# Side-chain swaps in a nanobody directed at a bat UPAR/Ly6 domain

The nanobody was modelled over a patch of β-strands and adjoining loops on a UPAR/Ly6 domain-containing protein from vesper bats (Vespertilionidae). This surface presented aromatic rings, positively and negatively charged side chains, and backbone groups available for hydrogen bonding.

Target sequence: ALRCFKCDLLNATGVCEHGEGSCQAMGSQECFLRKVYEDDRFQYGYQGCRDLCISMFILKPNTLVTIECCHDVSFCNRL

Starting nanobody (VHH): EVKLVESGGGLVQPGGSLRLSCAASGSTFIPRIMGWYRQTPGKQRDLVADIARSGNTVYGDSVKGRFTISRDNTKNTVYLQMNSLKPEDTAVYYCYGVLSSGRQYWGQGTQVTVSS

A model of the two together, with the target as the first chain:
């Protein structure tokens, strides 16, 4: 079964400040990682298990949000 | 580089208790997740429980309410208190640890047998 990192708030140094744990990807869920960059610097992120996960990015002048989905190996949603 | 050493397995009667321990050595890093899987003959390995550095826990459905996982980050050790043991809990119990990098480490396994 696919296990993923869970973290409600990854800080800029990659340390989980809130909600650190693990989750099991049930059914069609994948491991999920969201990262928010401001001015090309990583600011914070989120890790978890998600249904209907689609890898993508959102690019704005000062902000980049990346969403990465994976299911190849447990805990693949690492920084 | 990380070595996991398990202890505490054995033979116990139904309704009894055991406490498993697993120490992580050979590393300056504290695993982000530590926990236990078990495997019974003829069946796939199942999550028993795991616990984050922060103390957040996950339990398998069949052990919730009977087993308690805890960890001591200063000793880099995870514990599994198993109460109200049933014959169905008979299995090889494997300790595991996961670093923030996603790298996983596994112990050699310890046999727990619940039988009259």
């Amino acid at each position: 079964a696919l296990r993923c990192f869970k973290c409600d708030l990854l800080n800029a140094t990659g340390v989980c400040e809130h909600g650190e744990g693990s989750c099991q990807a049930m059914g069609s869920q994948e491991c999920f990682l969201r990262k928010v960059y401001e001015d090309d610097r990583f600011q914070y992120g989120y890790q978890g298990c998600r249904d209907l996960c689609i890898s993508m990015f959102i690019l704005k002048p000062n902000t980049l949000v990346t969403i990465e989905c994976c299911h190849d190996v447990s805990f693949c949603n690492r920084l | 580089e990380v070595k996991l050493v398990e202890s505490g397995g054995g033979l116990v009667q139904p309704g009894g208790s055991l406490r498993l321990s697993c120490a992580a050595s050979g590393s300056t890093f504290i695993p982000r997740i530590m926990g236990w899987y078990r495997q019974t003959p003829g069946k796939q390995r199942d999550l028993v429980a795991d616990i984050a550095r922060s103390g957040n826990t996950v339990y398998g459905d069949s052990v919730k309410g009977r087993f308690t996982i805890s960890r001591d980050n200063t000793k880099n050790t995870v514990y599994l208190q198993m109460n109200s043991l049933k014959p169905e809990d008979t299995a090889v119990y494997y300790c595991y640890g996961v670093l923030s990098s996603g790298r996983q480490y596994w112990g050699q396994g310890t046999q727990v047998t619940v039988s009259s």

All structures and binding outcomes were computed rather than measured. Residues were numbered sequentially along each chain, not by an antibody scheme. Each mutant carried one swap in the nanobody and was compared with the parent sequence, meaning the best design up to that point. A swap was carried forward only if it ranked better.

## 1. Lysine in place of Asp50

Asp50, in CDR2, formed a salt bridge with target Arg3 and a hydrogen bond with target Ser22. The lysine mutant ranked far worse, and it could not be placed reliably on the target. The swap probably turned attraction to Arg3 into repulsion.

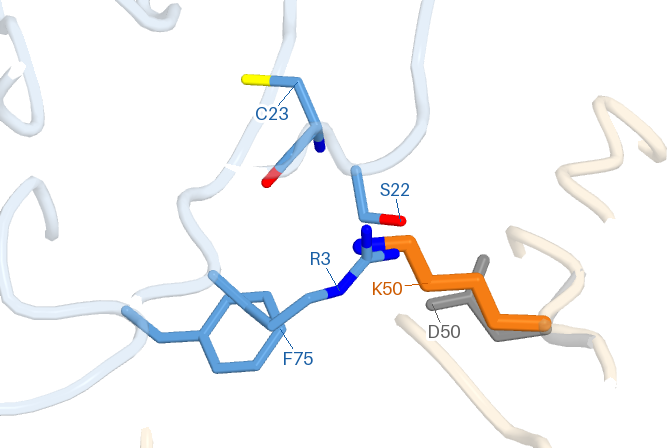
Lysine in place of Asp50, overlaid on the parent's pose near target Arg3, Ser22 and Phe75, with the old side chain gray, the new one orange and target residues blue. Here and below, any dashes link polar atoms that lie close in one sampled model; a bond that most other predictions lack is treated as absent in the text.

## 2. Phenylalanine in place of Val98

Val98, in CDR3, rested against target Phe5 and Phe75. With phenylalanine there, predicted binding was greatly reduced. No dependable binding mode emerged, suggesting that the space beside the target's rings could not accommodate a much larger side chain.

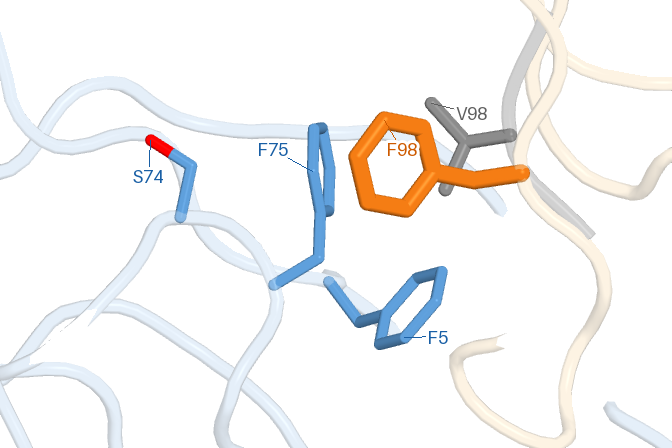
Phenylalanine in place of Val98, with target Phe5, Ser74 and Phe75.

## 3. Leucine in place of Arg32

Arg32, in CDR1, lay against target Phe5 and Glu20, formed a salt bridge with the latter, and hydrogen-bonded to the target's Gln47 and Lys6 backbone. The swap was predicted to impair binding. Leucine kept the packing, and nanobody Ser54 gained a backbone hydrogen bond to Glu20, but this apparently did not compensate for arginine's lost polar contacts.

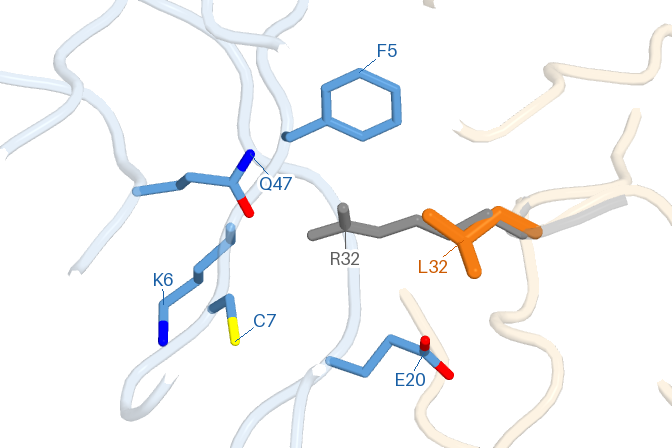
Leucine in place of Arg32, with target Phe5, Lys6, Glu20 and Gln47.

## 4. Leucine in place of Gln104

Gln104, in CDR3, leaned on target Phe75. Predicted binding was essentially unchanged with leucine. It met the same ring, while the backbone of nanobody Ser101 lost its hydrogen bond to target Arg78. Either that bond mattered little, or the more hydrophobic contact offset its loss.

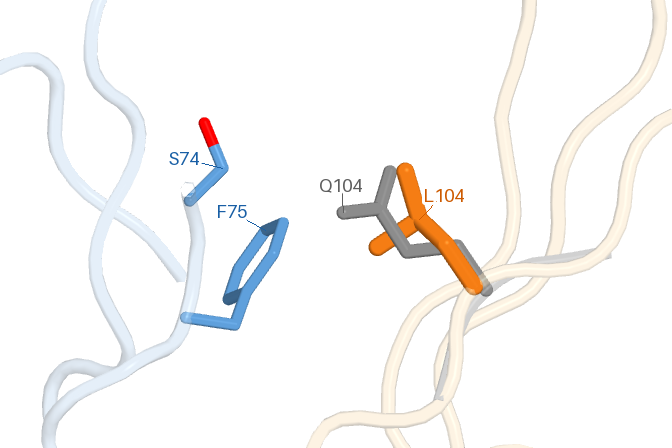
Leucine in place of Gln104, with target Ser74 and Phe75.

## 5. Arginine in place of Tyr96

Tyr96, at the base of CDR3, only grazed target Arg3. The arginine mutant was expected to be a weaker binder. Its new side chain reached target Phe75 but brought a positive charge close to Arg3, and repulsion probably outweighed the added packing.

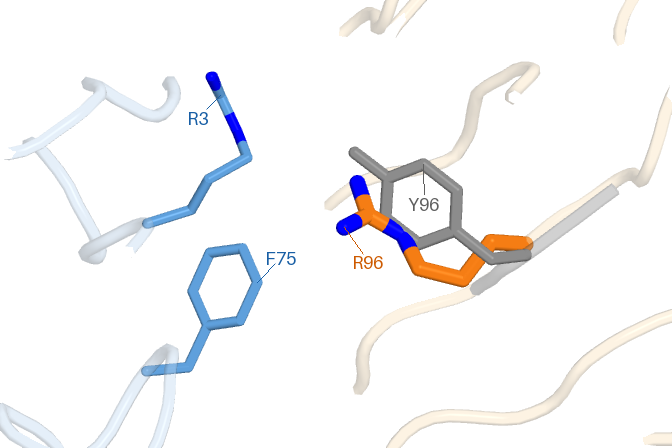
Arginine in place of Tyr96, with target Arg3 and Phe75.

## 6. Phenylalanine in place of Arg32

In the parent sequence, Arg32 combined packing against target Phe5 with polar links to target Lys6, Glu20 and Gln47. This mutant ranked far worse and gave no trustworthy model of the complex. Like leucine, phenylalanine could not supply those links, and its rigid ring may also have fitted poorly where a flexible chain had lain.

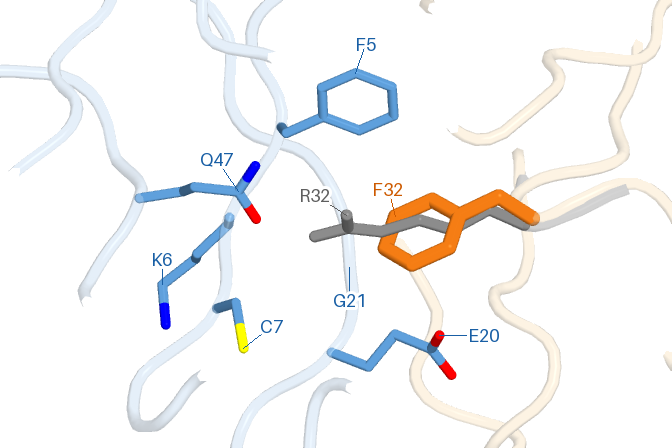
Phenylalanine in place of Arg32, with target Phe5, Lys6, Glu20 and Gln47.

## 7. Glutamine in place of Leu99

Leu99, in CDR3, made marginal contact with target Phe5. The glutamine mutant ranked about level with the parent sequence. Its contact was equally slight, implying that leucine's hydrophobic surface had contributed little.

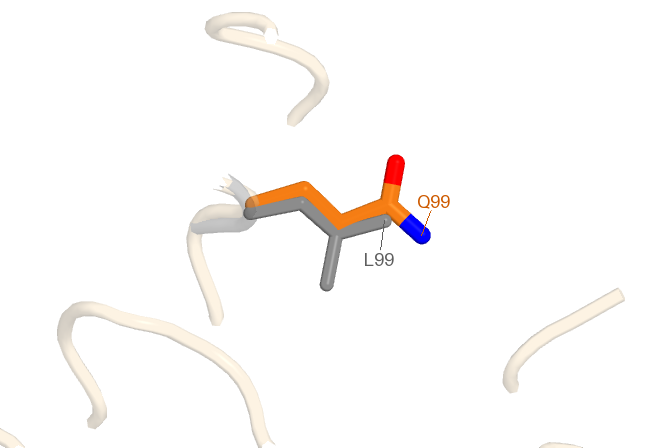
Glutamine in place of Leu99, with no target residue near enough to be drawn.

## 8. Tyrosine in place of Val98

Val98 offered a compact, branched side chain to target Phe5 and Phe75. Tyrosine was predicted to impair binding severely, and the nanobody's placement became uncertain. As phenylalanine had fared similarly, ring bulk was a likelier cause than the hydroxyl group.

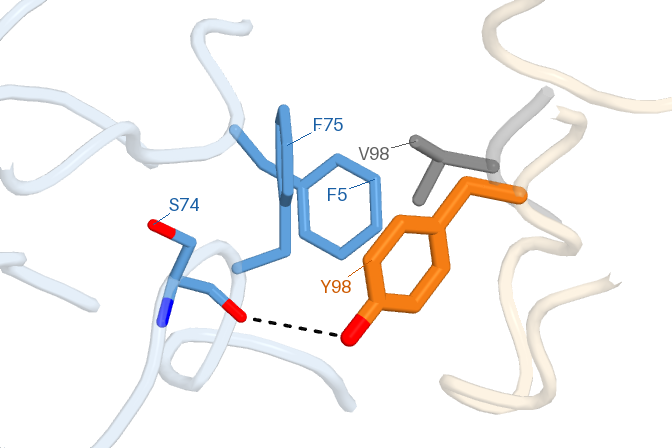
Tyrosine in place of Val98, with target Phe5, Ser74 and Phe75.

## 9. Glutamate in place of Leu99

This swap put a negative charge where Leu99 had brushed target Phe5. It left predicted binding about the same. Glutamate, like glutamine, scarcely reached the ring, consistent with a position facing mostly toward solvent.

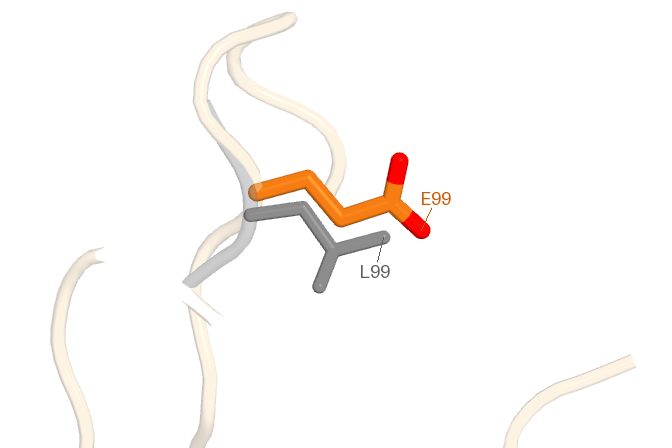
Glutamate in place of Leu99, with no target residue near enough to be drawn.

## 10. Serine in place of Ile33

Ile33, in CDR1, sat against target Gly21. The serine mutant was expected to be a much weaker binder. Serine made no consistent target contact, although nanobody Leu47 and Asp50 gained packing against target Arg3. Glycine leaves the backbone exposed, and serine was probably too short and polar to cover it as isoleucine had.

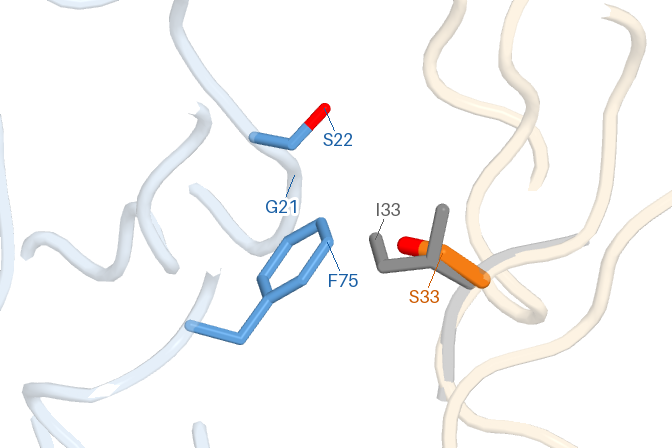
Serine in place of Ile33, with target Gly21, Ser22 and Phe75.

## 11. Histidine in place of Arg53

Arg53, in CDR2, formed a salt bridge with target Glu20. Predicted binding improved with histidine, and this mutant became the parent sequence. His53 hardly contacted Glu20, but its neighbor Ser54 now packed against that glutamate and hydrogen-bonded to it through both backbone and side chain. The bridge may have been dispensable because nanobody Arg32 already paired with Glu20, and the shorter residue may have let the loop settle more favorably.

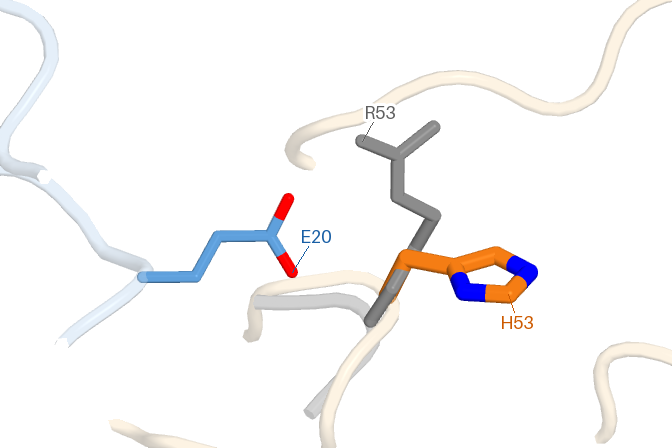
Histidine in place of Arg53, with target Glu20.

## 12. Asparagine in place of Tyr96

In the new parent sequence, Tyr96 had no persistent contact with the target. The asparagine mutant ranked better, so Asn96 was carried forward alongside His53. Asparagine made no persistent contact either, and the contacts therefore did not explain the gain.

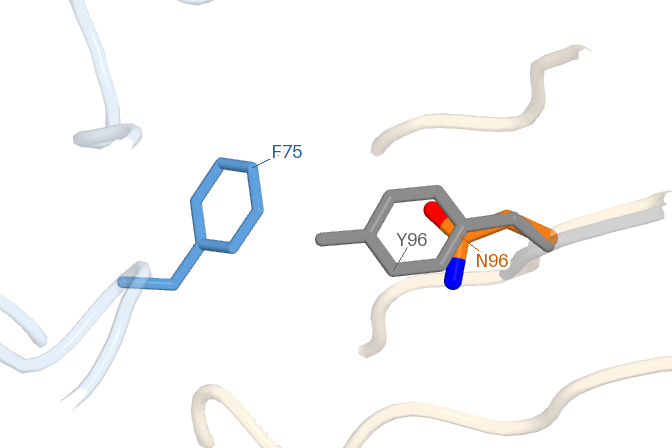
Asparagine in place of Tyr96, with target Phe75.

## 13. Glycine in place of Ser54

Ser54, in CDR2, engaged target Glu20 through packing and hydrogen bonds. With glycine, predicted binding was about unchanged, and serine was retained. Glycine only skimmed Glu20, which suggested that the serine's contacts were dispensable and did not by themselves account for the benefit of His53.

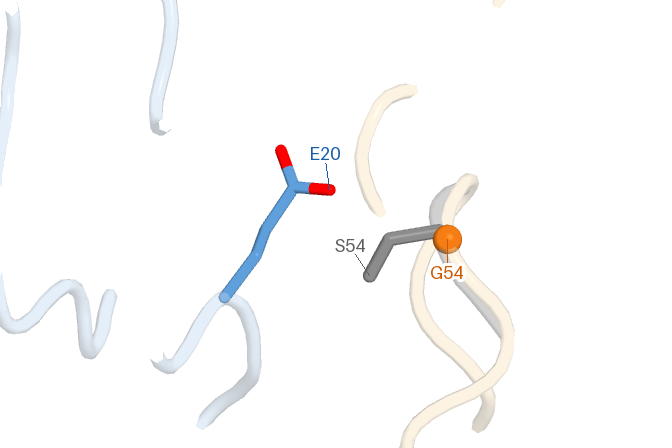
Glycine in place of Ser54, with target Glu20.

## 14. Methionine in place of Asn56

Asn56, in CDR2, hydrogen-bonded to the backbone of target Glu20. Methionine sharply reduced predicted binding. It lay along target Gly19 and Glu20 without making that bond, while a hydrogen bond from nanobody Ser54 shifted from the Glu20 side chain to its backbone. Nonpolar packing appeared to be a poor substitute for an amide that satisfied the target's main chain.

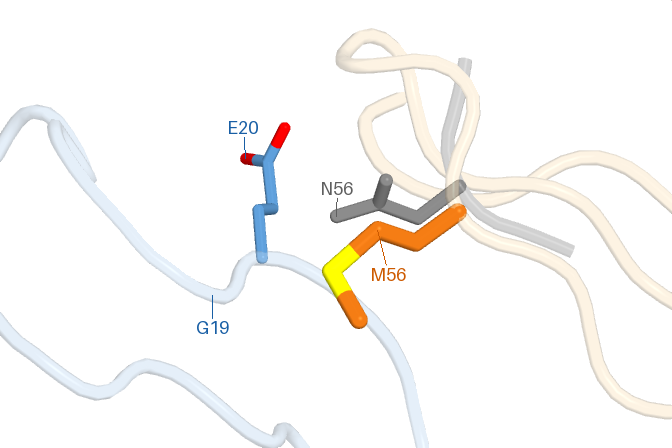
Methionine in place of Asn56, with target Gly19 and Glu20.

## 15. Phenylalanine in place of Val58

Val58, in CDR2, lightly touched target Arg3 and Ser22. The phenylalanine mutant ranked about the same and was not carried forward. Both the new ring and nanobody Leu47 pressed against Arg3, so this edge of the interface seemed to accept bulk without benefiting from it.

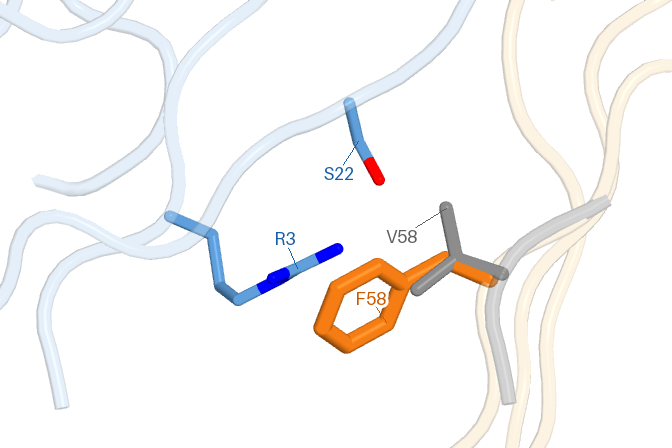
Phenylalanine in place of Val58, with target Arg3 and Ser22.

## 16. Serine in place of Asp50

Asp50 still paired with target Arg3 and hydrogen-bonded to target Ser22. Serine was predicted to impair binding greatly, and no reliable arrangement of the complex was found. Because a neutral residue and a positive one both fared badly, losing the carboxylate was probably enough to disrupt the interface.

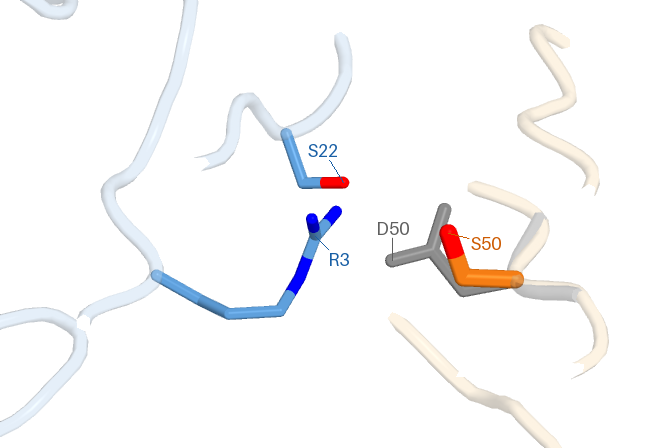
Serine in place of Asp50, overlaid on the parent's pose near target Arg3 and Ser22.

## The resulting design and the target's preferences

The best design overall carried histidine in place of Arg53 and asparagine in place of Tyr96. It ranked far better than the starting nanobody, and its interface was predicted with confidence.

Final nanobody: EVKLVESGGGLVQPGGSLRLSCAASGSTFIPRIMGWYRQTPGKQRDLVADIAHSGNTVYGDSVKGRFTISRDNTKNTVYLQMNSLKPEDTAVYYCNGVLSSGRQYWGQGTQVTVSS

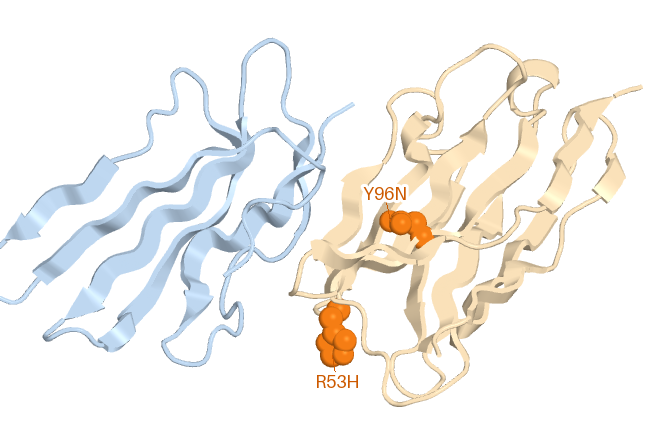
The whole final complex, with the target pale blue, the nanobody pale orange, and the His53 and Asn96 side chains as orange spheres.

The predictions favored keeping a core of nanobody residues 32, 33, 50, 56 and 98. Position 32 called for arginine, able to lie against target Phe5 while bonding to target Lys6, Glu20 and Gln47. Position 50 called for a carboxylate facing target Arg3 and Ser22, and position 56 for a hydrogen-bonding partner to the target's Glu20 backbone. Branched aliphatic residues suited the rest, with isoleucine at 33 covering target Gly21 and valine at 98 meeting target Phe5 and Phe75.

Outside this core, the models preferred histidine to arginine at 53 and asparagine to tyrosine at 96, and they tolerated the swaps tried at 54, 58, 99 and 104. They argued against positive charge near target Arg3, aromatic rings at 98, a small polar residue at 33, and any trade of the polar bonds at 32, 50 or 56 for side chains unable to make them.